# Fitting a helical minibinder to Aln g 1

The surface of the major pollen allergen Aln g 1 that concerns us runs across a β-sheet, the helices beside it and several connecting loops. The binder is a 64-residue miniprotein with two helices. All structures and outcomes here come from a computational model, so they are plausible predictions that no experiment has checked.

Target: MGTKKISQHLETMVSPSRLFKILITESQEVLPKFKNLIKSVEIVQGHEIAAGCVVKTTFPDGAPFKFMTHRIDAIDNENYMCNYTLIDGDVLGEKVEKVCYEIKLEASANGGCKIKLDIEYHSKGDAEITNKETEMGTEQALRLYKAYEEYIIAHPSIFT

Starting binder: MLSAEEILALIFFFELWMPSIYLLGGLYGKEILERVEKSEKKFKEVIEELLEEVEEEEKKKKKK

Predicted starting complex, target first:
């Protein structure tokens, strides 16, 4: 059994308070609006987004995976920090036991937000997750964000 | 209707999962990874459509 850790750093023009609300505390209301991409988001343990709650995300038919279940381990609205763990889902397969996340948002000088995402993969048994595999995932995610960042900068009337 | 900030939040929500989705898809081999790549393409198409809708709506507000 082993662990692999990666970090990802992003920046946006959205304030940390607004981004944290949309991504973390109100994600149950926002994400299902994208029905072609997300089928449902349900709190399956607990009554609200808070430490100890469990949230299940279900994807539409044809998606590569059917569902992901996350437990909120800790949440700090004053410092814009959240620790959450992927604890169940067909996405975990036979090689991964769980994935632990920590997101922290900080205000940037321009009124936007700096995002730090720390990810820790926990493998099952003798399974090994290589540095190449973790770097490939983060590199692809960063390319996607950079493409949309260029669109955001080019259309300031939409994003200011 | 979705605001530009809500669309940006979806982009970041996808970014939070993409490292794990690509890693885990790659662990299962080429066929699963190809399905992940197709899902990413669909995500990009949906986001582009939503951003175009927001841009057209902002132009209408400016004409008033």

Each mutant is compared with the parent, the best design up to that point. Mutations always refer to the binder.

## The binder's two helices

K62L leaves the score essentially unchanged. It swaps a charge for a hydrophobic side chain near the end of helix 2, but the model cannot place either the starting design or this mutant reliably on the target.

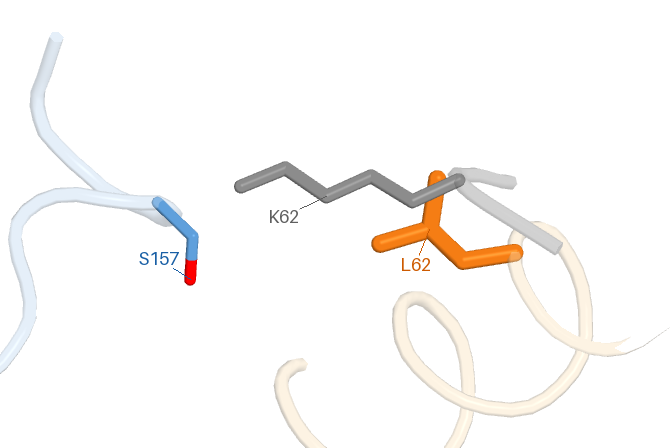
K62L near target Ser157, with the old side chain in gray, the new one in orange and target residues in blue. These views use one predicted model apiece and draw its polar contacts as dashes; a bond that most other predictions lack is treated as absent in the text.

Pairing E40Y with K62L is likewise neutral by the score. Even with an aromatic ring replacing an acid midway along helix 2, there is no dependable pose to interpret.

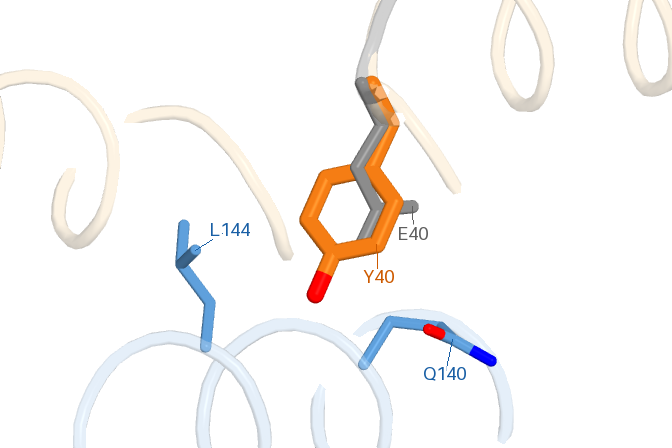
E40Y with target Gln140 and Leu144.

With I11L, I21F and E40V, predicted affinity stays about level. Two hydrophobic residues on helix 1 change shape and helix 2 loses a charge, yet the placement remains uncertain.

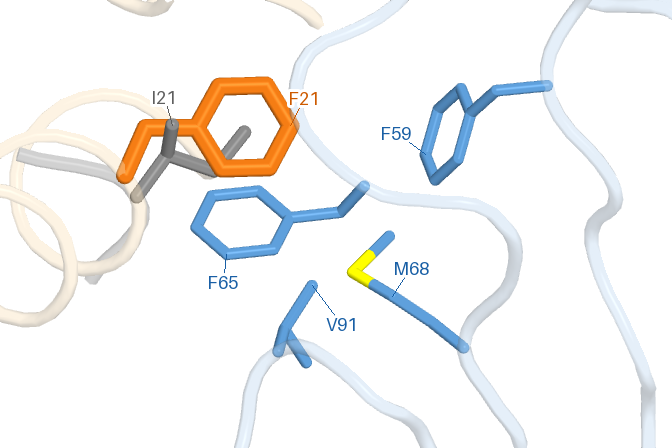
I21F with target Phe59, Phe65, Met68 and Val91.

## Helix 1 between the target's sheet and helices

F14Y with E15I is predicted to boost binding greatly, and this mutant becomes the parent. A defined pose appears, with binder Ile15 against Ala141, Leu144 and Tyr145 of the target's long C-terminal helix, while binder Tyr14 only grazes Leu144. Burying a glutamate on that hydrophobic patch would be costly, so E15I is the likelier cause, although neither mutation is tested alone.

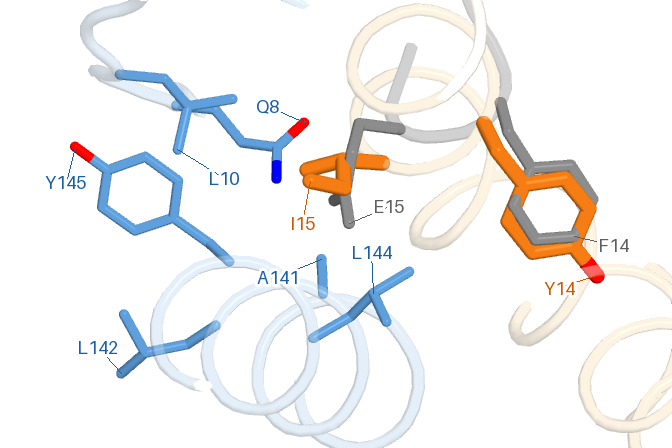
E15I and F14Y with target Ala141, Leu144 and Tyr145.

The modelled interaction gets weaker with L16A and S20T. Binder Leu16 rests on Ile115 and Leu117 of the target's sheet, whereas alanine only brushes Gln8, Leu117 and Ile119. Binder Thr20 keeps serine's hydrogen bonds to target Tyr101 and Tyr121. Helix 2 also loses contacts with target Pro64 and Phe65, so the cost may be spread beyond the mutated sites.

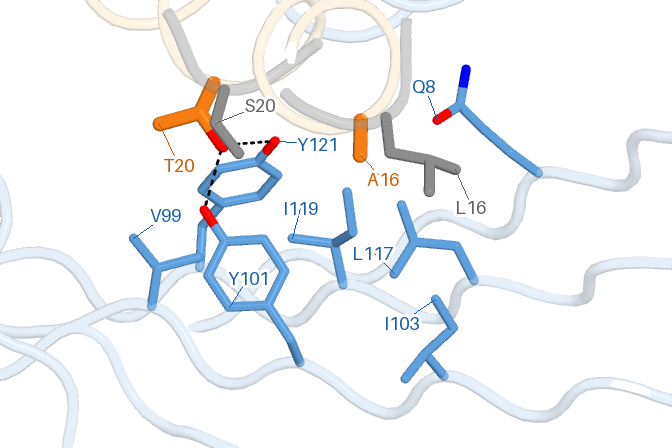
S20T and L16A with target Tyr101, Leu117, Ile119 and Tyr121.

F13Q, W17M, S20T and L23F together make little difference to the score. Binder Gln13 gives up phenylalanine's contact with target Ile38 but hydrogen-bonds to the backbone of target Leu23. The binder's Met17 still meets target Met68, and its Phe23 keeps leucine's partners, including target Tyr121 and Ile129. Binder Thr20 bonds only to Tyr101 here. Most of the packing survives, which may explain the tie.

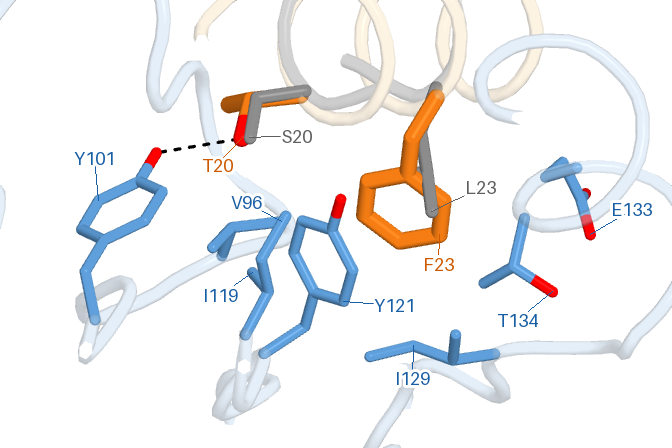
L23F and S20T with target Tyr101, Tyr121, Ile129 and Glu133.

Predicted affinity is lower for F13R with L27I. Binder Arg13 stays against target Leu23 and Leu31, trading Ile38 for a hydrogen bond to Ser27. Binder Ile27 packs against target Lys95 but lacks leucine's backbone hydrogen bond to it. The previous mutant loses that bond without penalty, so it is an incomplete explanation.

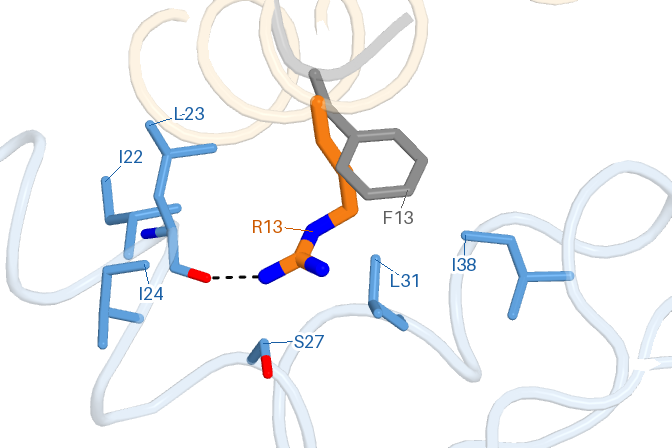
F13R with target Leu23, Ser27, Leu31 and Ile38.

## The flanks of the interface

The combination E5N, F13A, L33N and L51V is far inferior by the score. The model no longer settles on a pose. In the parent, binder Glu5 forms a salt bridge with target Arg18, and the binder's Phe13, Leu33 and Leu51 lie against target Leu23, Met136 and Tyr151, respectively. Removing a charge pair while shrinking or polarizing three hydrophobic side chains probably strips away too much at once.

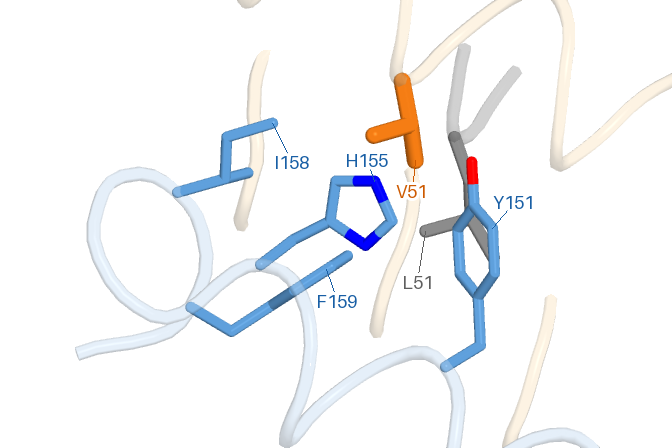
L51V with target Tyr151, His155, Ile158 and Phe159.

R35Y alone is predicted to diminish binding sharply. Binder Arg35, on helix 2, leans on Pro64 in a target loop, and with tyrosine the whole pose becomes unreliable. A rigid ring may fit there less readily than a flexible, charged chain, but this modest contact hardly explains so large an effect.

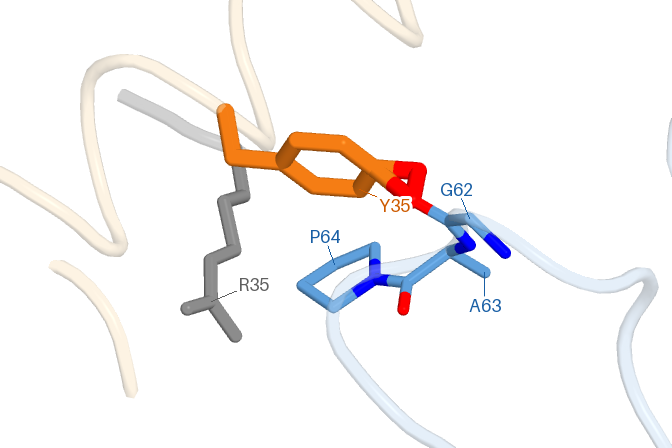
R35Y with target Gly62, Ala63 and Pro64.

## The sheet and its neighboring loops

With F12I, S20T and G26Q the modelled interaction gets stronger, and all three are carried forward. Binder Ile12 keeps to target Leu10, Thr12 and Ile115 on the sheet, dropping phenylalanine's contacts with Glu11, Tyr145 and Tyr148. Binder Thr20 preserves the bonds to both sheet tyrosines, and binder Gln26 reaches target Met136 where glycine had no steady partner. A less crowded fit and a more helix-friendly residue at 26 could both contribute.

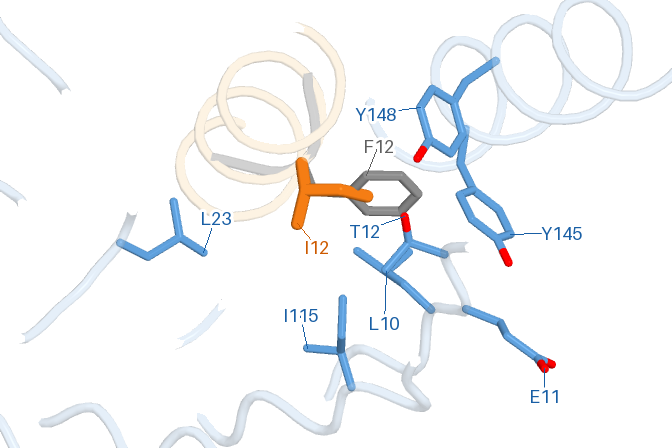
F12I with target Leu10, Thr12, Ile115, Tyr145 and Tyr148.

L24A by itself is superior by the score and gives the next parent. Binder Leu24 touches target Phe65, Val91 and Val96, whereas alanine keeps only Phe65. Meanwhile binder Trp17 gains target Phe59, and binder Phe13 gains Met68. I infer that the smaller side chain lets helix 1 seat better, outweighing the local loss of packing.

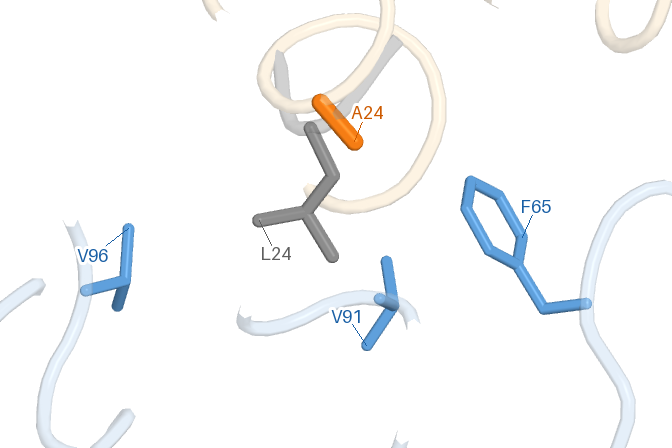
L24A with target Phe65, Val91 and Val96.

Predicted affinity hardly moves with F13R, Y14Q and E58D. Binder Arg13 retains phenylalanine's hydrophobic partners except target Met68, binder Gln14 still lies on target Leu144, and the shorter acid at 58 still only skims target Ser157. Neither 13 nor 14 appears to require a ring.

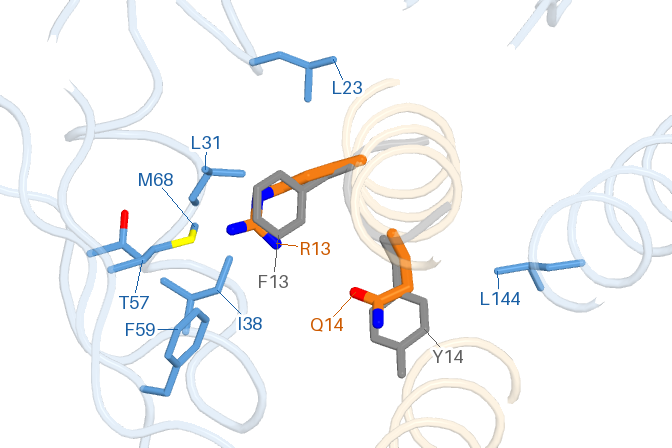
F13R and Y14Q with target Leu23, Leu31, Ile38 and Leu144.

## The rim around both helices

V46T leaves the modelled interaction about as strong as before. Threonine, similar in shape to valine but polar, loosens the contact with target Asn36, while binder Leu51 and Val54 pick up target Phe159 and Ile158. These small shifts may cancel.

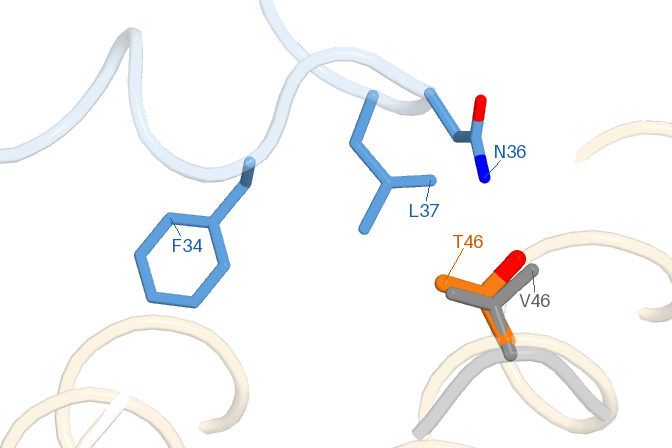
V46T with target Phe34, Asn36 and Leu37.

A4P, L27M and I47T also score level with the parent. Binder Pro4 keeps alanine's contact with target Phe159, and binder Met27 stays on target Lys95 while exchanging Glu133 for Val96. Binder Thr47 hydrogen-bonds to target Tyr148 where isoleucine had no steady contact, but the set brings no net gain.

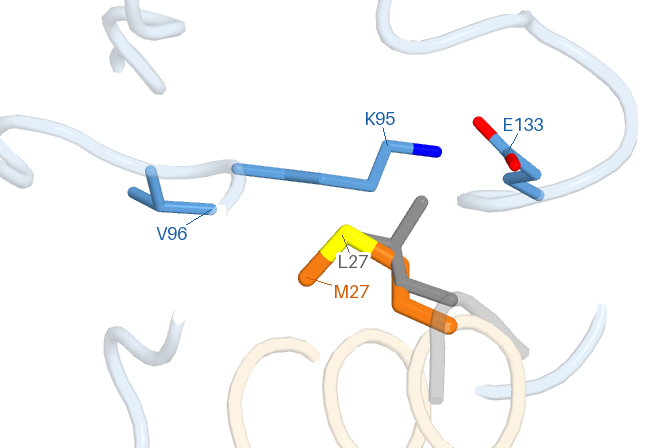
L27M with target Lys95, Val96 and Glu133.

## Along the length of helix 1

F13R, L16A, I21M and Y28M are together predicted to boost binding, making this mutant the parent. Binder Arg13 covers less hydrophobic surface than phenylalanine but hydrogen-bonds to the backbone of target Leu23. The binder's Ala16 keeps target Leu117 and loses Leu10, and its Met21 stays on Phe65. Binder Met28 touches only target Gly93, surrendering tyrosine's hydrogen bonds to that loop's backbone.

Elsewhere, binder Ile11 gains target Tyr145 and binder Ile12 gains Leu19, though the contacts do not clearly explain the improvement. F13R and L16A each appeared in an inferior mutant earlier, so their effects may depend on the surrounding sequence.

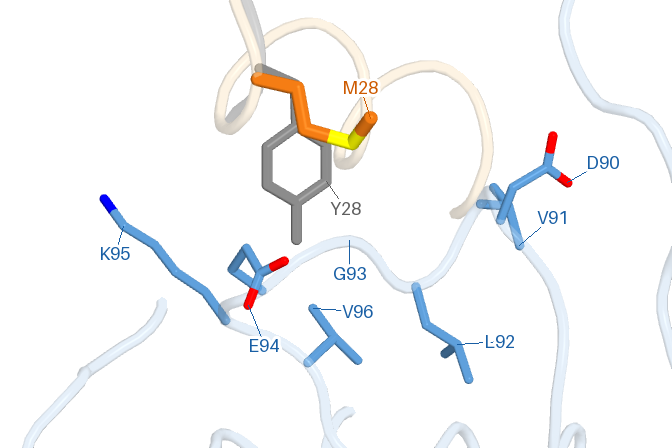
Y28M with target Leu92, Gly93, Glu94 and Lys95.

Predicted affinity is much lower with L8R, L10H, I11V and I15Y. The binder shifts to a different pose. Its position 8 leaves target Val14 and Phe159 for Phe65 and Gly93, and position 10 leaves Phe34 for Gln140. Positions 11 and 15 abandon the C-terminal helix for target Phe65 and Met68, respectively. Charge, polarity and altered bulk on this hydrophobic stretch probably disfavor the original seating, though no single mutation can be blamed.

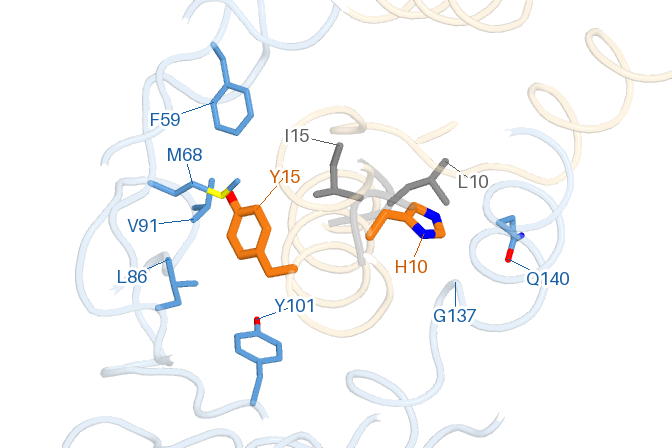
I15Y and L10H, with the old binder laid onto the new pose, near target Phe59, Met68, Tyr101 and Gln140.

## What this surface asks of a binder

The best design carries F12I, F13R, F14Y, E15I, L16A, S20T, I21M, L24A, G26Q and Y28M. It is far superior to the start by the score, and its interface is modelled with confidence.

Final binder: MLSAEEILALIIRYIAWMPTMYLAGQLMGKEILERVEKSEKKFKEVIEELLEEVEEEEKKKKKK

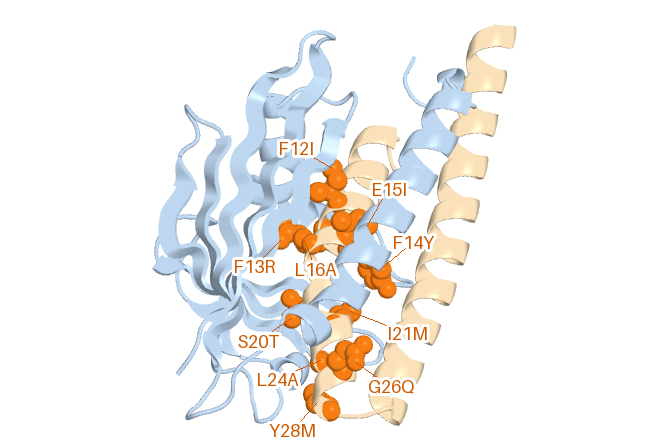
The whole final complex, with the target in pale blue, the binder in pale orange and side chains that differ from the start as orange spheres.

The predictions favor aliphatic side chains at binder positions 8, 11, 12 and 15, especially isoleucine at 15 against target Ala141, Leu144 and Tyr145. They favor alanine over leucine at 24, beside target Phe65. Serine or threonine at 20 supplies a hydroxyl for target Tyr101 and Tyr121, while positions 13 and 14 can accept polar residues.

Around that core, the best model keeps binder Glu5 paired with target Arg18, binder Arg35 against target Pro64, and binder Phe43 and Leu51 on target Tyr148. The predictions argue against tyrosine at 35 and, on evidence from combined mutations, against charge or a bulky ring at 15 and stripping several hydrophobic contacts at once.